User: How does this starting minibinder sit on its target, a DUF4440 domain-containing protein from Xenorhabdus?

Target: MVQESVAIFALLKNLEVSLHGKKRNNADWLNMVLHDDFLEISKSGYVYTKKDVFDVLTTEIKTNFQIFSKEFSMTFFDGNIALLTYQSYEIDRTGNPFNQALRSSIWQLSLTDQWQLRFHQGTLMPV

Starting design: DEFNEEEREVERILLDIEEALERTGDEDAFEDALLDIFKKYIPHATERVVHRLRREGYTGEAARLVRSVMARYDR

Structure prediction before any mutation:
Amino acid sequence: MVQESVAIFALLKNLEVSLHGKKRNNADWLNMVLHDDFLEISKSGYVYTKKDVFDVLTTEIKTNFQIFSKEFSMTFFDGNIALLTYQSYEIDRTGNPFNQALRSSIWQLSLTDQWQLRFHQGTLMPV
Amino acid sequence: DEFNEEEREVERILLDIEEALERTGDEDAFEDALLDIFKKYIPHATERVVHRLRREGYTGEAARLVRSVMARYDR
């Protein structure tokens, strides 16, 4: 029971981190990982649908950025839904963290036993 | 008055982007300049810059990079 929860946490953390890396540019993977009704609210309050995020990420121009994440926590609901919270940040060319945000994601287990991202929101941390 | 200050900030961001485009010789240098610009301006102007670029019909490789970097910074 506790071991299953630990395994789900590790899986969802891995999926979330994969969205920060090169897999986020892979159309087939994105289509599988994002729920069809996925919704994201950006730090500035802009709303992205699955189509919007898919278009942004699959046409993303080559960059040398890296997104880091830490302090993951999970709350599991009723077998099918998980809330994942964490802090994200980037490192500038002088080694200083910037663009620090608190993040919340809702993951949903599909009828075919695939975990899919249903909701994501980032809130910019105060300086 | 607050609305007018926001519009002036959007104009400053667009001018900084144009200057960076003229100043830099490659995509990596332009991206670094864009990140410096967005770190300088708080996200409250970010949505209006994206909307302005879409409305003005700003197209091509540079516009795509601007939208990509801005979306990454904002998301």
């Amino acid at each position: 029971m506790v071991q299953e929860s630990v395994a789900i946490f590790a899986l969802l953390k891995n999926l979330e981190v994969s969205l920060h890396g090169k897999k986020r540019n892979n159309a087939d993977w994105l289509n599988m990982v994002l729920h069809d009704d996925f919704l994201e609210i950006s730090k500035s309050g802009y709303v992205y649908t699955k189509k919007d995020v898919f278009d942004v990420l699959t046409t993303e121009i080559k960059t040398n950025f890296q997104i880091f994440s830490k302090e993951f926590s999970m709350t599991f609901f009723d077998g099918n839904i998980a809330l994942l919270t964490y802090q994200s940040y980037e490192i500038d060319r002088t080694g200083n963290p910037f663009n620090q945000a608190l993040r919340s994601s809702i993951w949903q287990l599909s009828l075919t036993d695939q975990w899919q991202l249903r909701f994501h929101q980032g809130t910019l941390m105060p300086v | 008055d607050e609305f007018n200050e926001e519009e002036r900030e959007v104009e400053r961001i667009l001018l900084d982007i144009e200057e960076a485009l003229e100043r830099t010789g490659d995509e990596d240098a332009f991206e670094d300049a864009l990140l410096d610009i967005f770190k300088k301006y708080i996200p409250h102007a970010t949505e209006r810059v994206v909307h302005r670029l879409r409305r003005e019909g700003y197209t091509g490789e540079a516009a795509r990079l601007v939208r990509s970097v801005m979306a990454r910074y904002d998301r």

Expert: Binder helix 2 forms salt bridges with target Asp92 and Arg93, helix 3 rests against target Tyr46, and helix 4 runs along target Ile61, Phe65 and Phe98. The binder ends with Asp74 hydrogen-bonding to target Ser42 and Ser44, and Arg75 pairing with target Glu40. All structures and binding outcomes here are computed, not measured. This design is the first template, the best so far against which edits are judged.

User: Should L65F/V66I/D74R/R75I go into affinity maturation?

Expert: No; predicted binding falls sharply, with no reliable pose. The edits remove the side chains bonding to target Ser42, Ser44 and Glu40 and enlarge the one against target Ile61. Any could contribute.

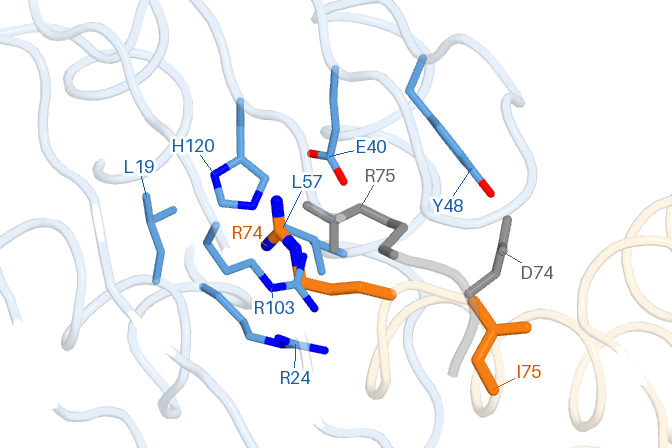
D74R/R75I overlaid on the template's pose near target Arg24, Glu40 and Tyr48, with old side chains gray, new ones orange and target residues blue. The close-ups each come from a single predicted structure, whose polar contacts are dashed; a bond that most other predictions lack is treated as absent in the text.

User: Is F38Y/R48K/Y73L/D74L a gain, a loss or neutral?

Expert: A predicted gain, and the new template. Binder Tyr38's added hydroxyl allows a hydrogen bond to target Asn99. Binder Leu73 keeps its backbone bonds and nestles against target Phe65 and Phe98, while Leu74 gives up aspartate's side-chain bonds and Lys48 makes little contact. Better packing on the aromatic patch may compensate, though no edit is isolated.

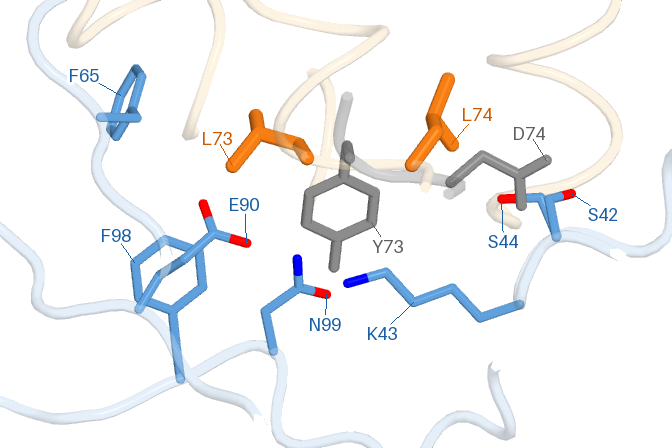
Y73L/D74L near target Ser44, Phe65, Phe98 and Asn99.

User: Is E31N/R64S an upgrade over the template?

Expert: No, a large predicted downgrade, without a dependable pose. In the template, Glu31 and Arg64 hydrogen-bond to the target backbone at Asn64 and Thr59, respectively. The shorter replacements probably cannot reach.

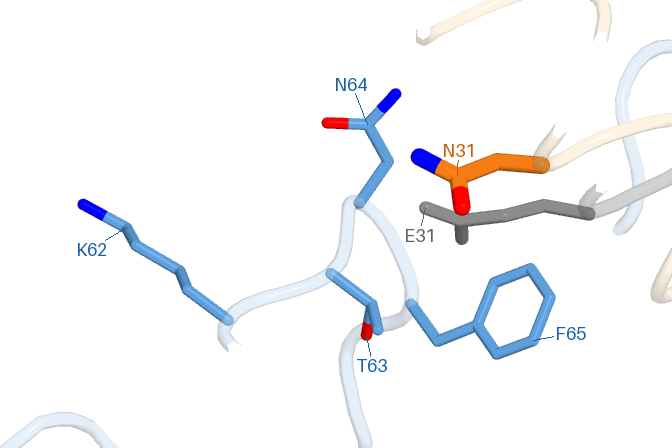
E31N near target Thr63, Asn64 and Phe65.

User: Should L73T/R75Q be carried forward?

Expert: Yes; predicted binding improves, making this the template. The pose shifts, and binder Thr73 meets target Tyr48 and Val56 instead of the phenylalanines. Binder Gln75 lacks arginine's salt bridge to target Glu40 but lies against target Ile67. The benefit may come from the overall repositioning.

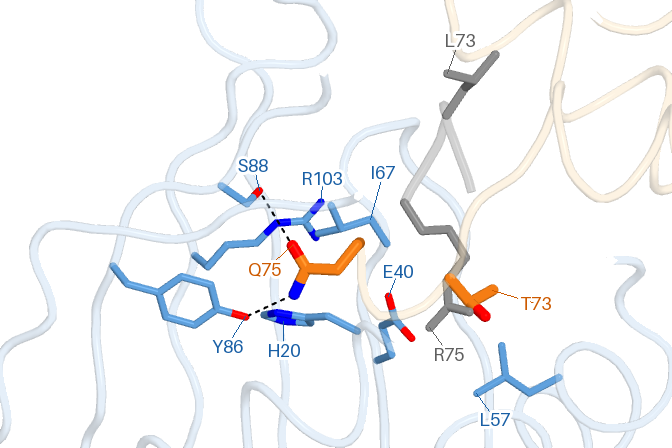
L73T/R75Q near target Glu40, Ile67 and Arg103, with the old binder overlaid on the new pose.

User: How would you label L65F alone?

Expert: A large predicted loss, leaving the binder's placement uncertain. Binder Leu65 only grazes target Ile61, but a rigid ring may not fit the same space.

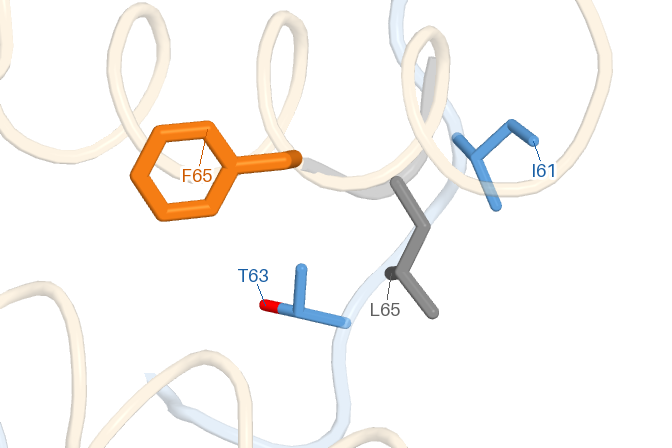
L65F overlaid on the template's pose near target Ile61 and Thr63.

User: Does R64Y/Q75L improve on the template?

Expert: No, it's a predicted downgrade. Binder Tyr64 still touches target Ile61 but loses arginine's hydrogen bond to the target's Thr59 backbone. Binder Leu75 finds new partners in target Leu19, Val53 and His120, while binder Leu35 leaves target Phe65. The new packing apparently cannot repay these losses.

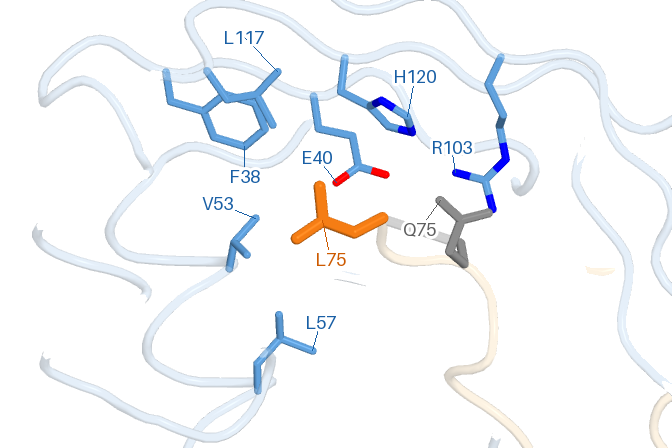
Q75L near target Glu40, Val53 and His120.

User: Should E27D/E31R go into the next round?

Expert: No; modelled binding is far worse, and no trustworthy pose emerges. Binder Glu27 makes little contact, whereas Glu31 bonds to both the backbone and side chain of target Asn64. That makes the charge reversal the likelier cause.

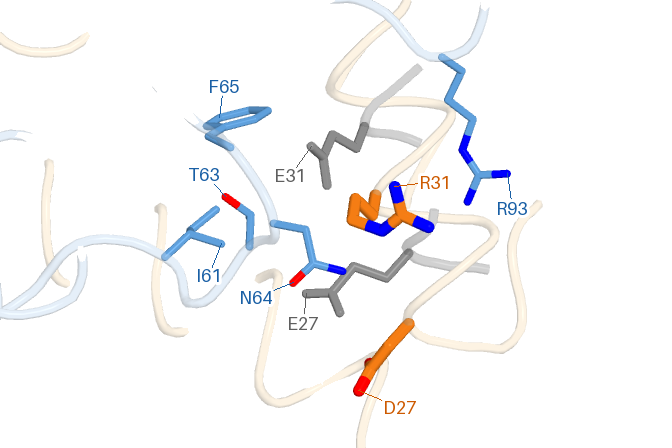
E27D/E31R near target Ile61, Asn64 and Arg93.

User: Gain, loss or neutral for F3L?

Expert: A large predicted loss, with no convincing pose. Binder Phe3, in helix 1, has no steady target contact, so the interface doesn't explain this. Its ring might support the binder's fold.

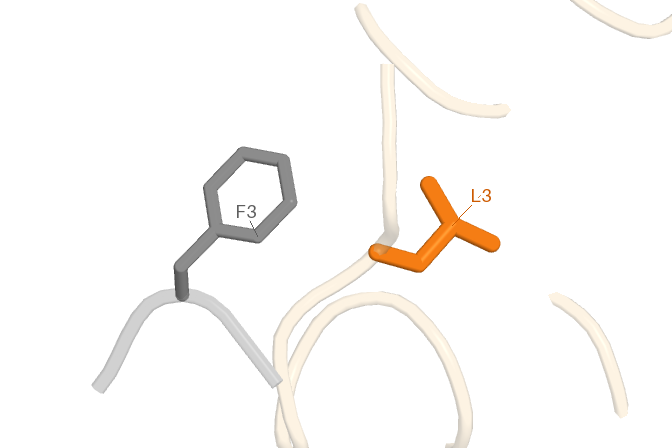
F3L overlaid on the template's pose, with no target residue nearby.

User: Is Y38M/K39R/R64K/Q75I an upgrade?

Expert: No, a steep predicted downgrade, with the pose unresolved. Methionine cannot reproduce binder Tyr38's hydroxyl bond to target Asn99. The lysine and arginine swaps preserve charge but alter reach, perhaps disturbing bonds to target Asp92 and Thr59, and Ile75 makes the binder's tip hydrophobic. Their effects cannot be separated.

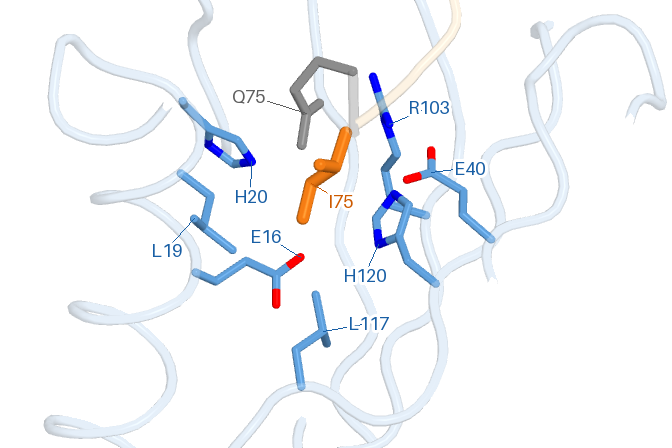
Q75I near target Leu19, Glu40 and Arg103.

User: Does L35V/E47L/K48M/R67A belong in affinity maturation?

Expert: No; it is expected to undermine binding badly, and no clear pose remains. Leucine cannot replace binder Glu47's hydrogen bonds to target Ser44 and Tyr48, and the shorter binder Val35 may miss target Phe65 and Phe98. Binder Lys48 and Arg67 offer little side-chain contact, so seem lesser suspects.

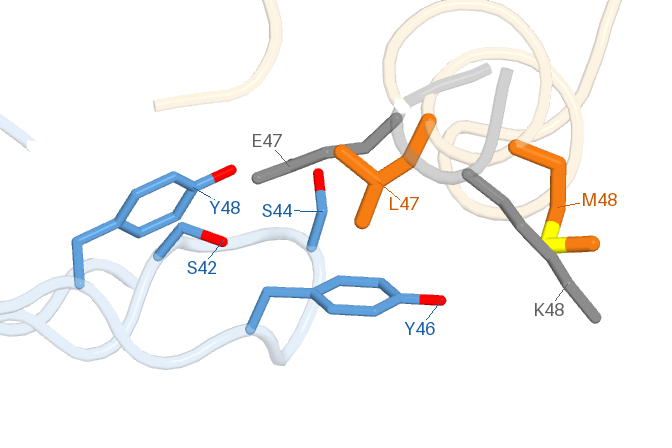
E47L/K48M near target Ser44, Tyr46 and Tyr48.

User: Which label fits I42D/P43S/H51N/T73L?

Expert: A predicted gain, so it becomes the template. Binder Leu73 returns to target Phe65 and Phe98, plausibly a good home for a hydrophobic side chain. Binder Asn51 preserves histidine's hydrogen bond to target Tyr48, while binder Ser43 sheds proline's packing and Asp42 makes no steady contact. The credit belongs to the set.

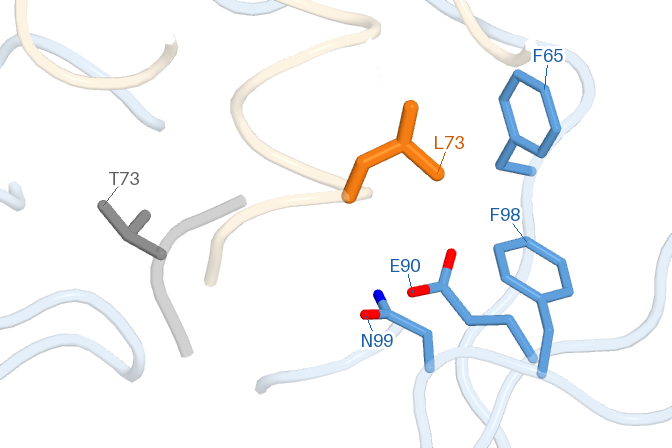
T73L near target Phe65, Phe98 and Asn99, with the old binder overlaid on the new pose.

User: Is R67F an upgrade over that?

Expert: Yes, a predicted upgrade, and the next template. Neither side chain steadily touches the target, although binder Lys39 regains its salt bridge to target Asp92 and its contact with target Phe98. The effect seems indirect, perhaps through the binder's own packing.

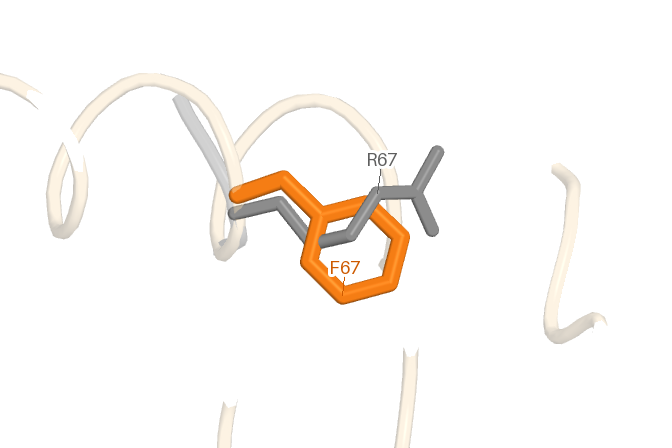
R67F, with no target residue nearby.

User: Should K48R/Q75R be carried forward?

Expert: No; predicted binding drops steeply. Binder Arg75 restores the salt bridge to target Glu40, and binder Arg48, like lysine, only brushes target Tyr46. Elsewhere, binder His44 and Arg72 lose hydrogen bonds to target Tyr46 and Phe65, respectively, which may outweigh the new charge pair.

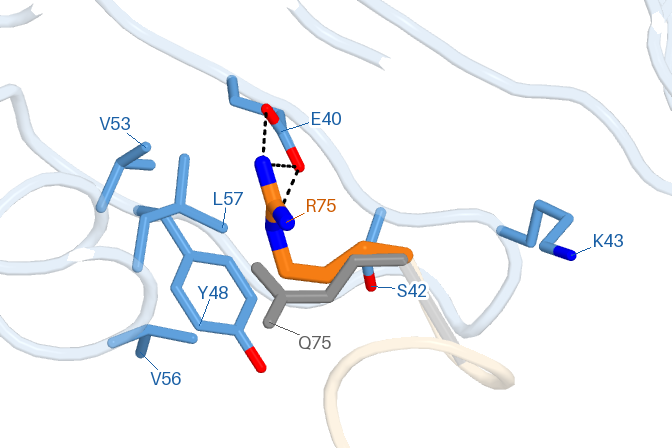
Q75R near target Glu40, Tyr48 and Val53.

User: Is L74N a gain, a loss or neutral?

Expert: A predicted loss. Both side chains merely skim target Ser42 and Lys43, but binder Gln75 changes partners and Arg72 loses its bond to the target's Phe65 backbone. Asparagine favors helices less than leucine and may loosen the end of helix 4.

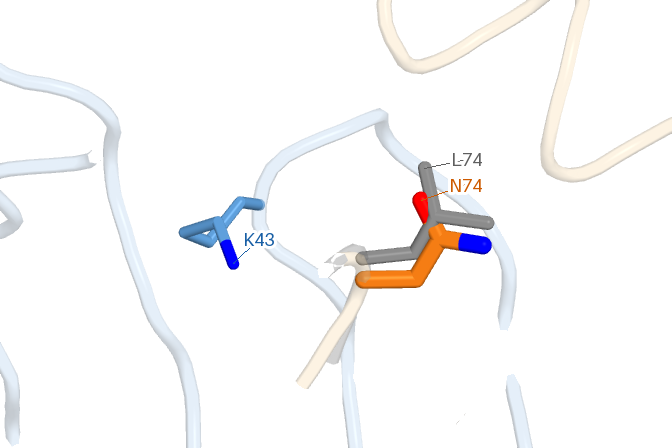
L74N near target Lys43.

User: Does L65Y/L74N beat the template?

Expert: No, it's a computed downgrade. Binder Tyr65 rests on target Ile61 as leucine does. Binder Asn74 gains a backbone bond to target Lys43, but binder Gln75 again leaves target Tyr48. Since L74N alone also fares worse, tyrosine's effect is unclear.

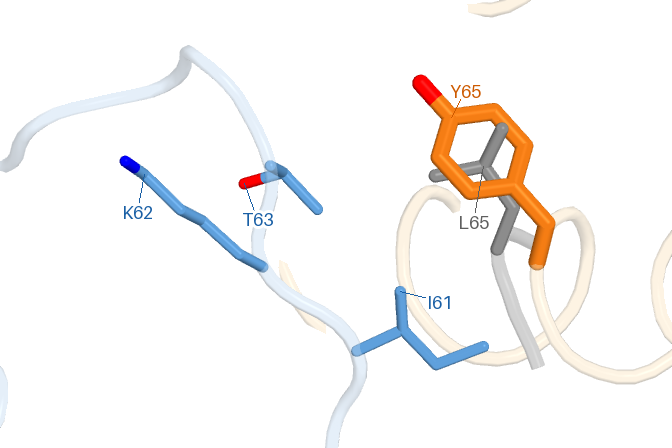
L65Y near target Ile61, Lys62 and Thr63.

User: Should Y38Q/R54K/R64N/L73A go into affinity maturation?

Expert: No; predicted binding is much poorer, without a settled pose. Every edit shrinks a side chain that touches the target, probably weakening contacts with its Asn99, Val56, Thr59 and phenylalanine pair.

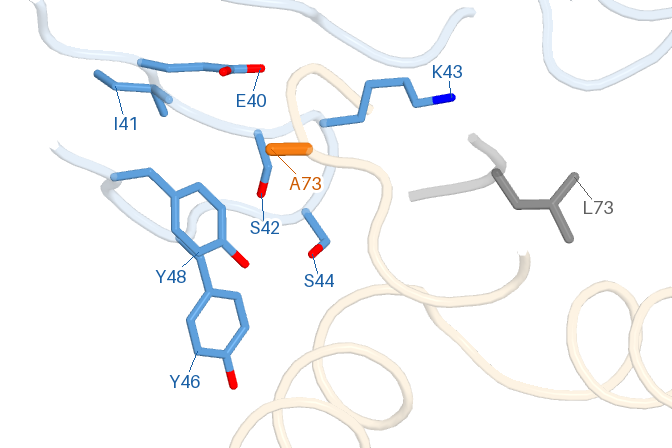
L73A overlaid on the template's pose near target Ser42, Lys43 and Tyr48.

User: Which design is best overall?

Expert: The template reached with R67F, predicted to bind far better than the start, with a confidently modelled interface. It carries F38Y/I42D/P43S/R48K/H51N/R67F/Y73L/D74L/R75Q.

Final design: DEFNEEEREVERILLDIEEALERTGDEDAFEDALLDIYKKYDSHATEKVVNRLRREGYTGEAARLVFSVMARLLQ

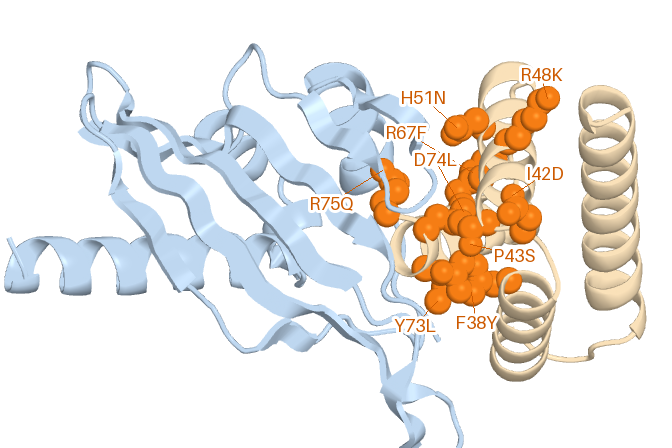
The final complex, with the target pale blue, the binder pale orange and side chains differing from the start as orange spheres.

User: What does this target want from a binder?

Expert: The predictions favor hydrophobic packing on target Phe65 and Phe98, supplied by binder Leu35 and Leu73, surrounded by polar side chains with enough reach. Binder Glu31 bonds to target Asn64, Tyr38 to target Asn99, Lys39 to target Asp92, and Glu47 and Asn51 to target Tyr48. Binder Arg64 and Arg72 hold the target backbone. Most of this evidence comes from contacts and combined edits, so individual requirements remain inferences.

Single edits favor Phe3, Leu65, Phe67 and Leu74 in the binder, even with little direct contact. The predictions discourage phenylalanine at binder position 65, asparagine at 74, restoring arginine at 48 and 75 together, and combinations that shorten or reverse the charge of the polar anchors at 31, 47 and 64.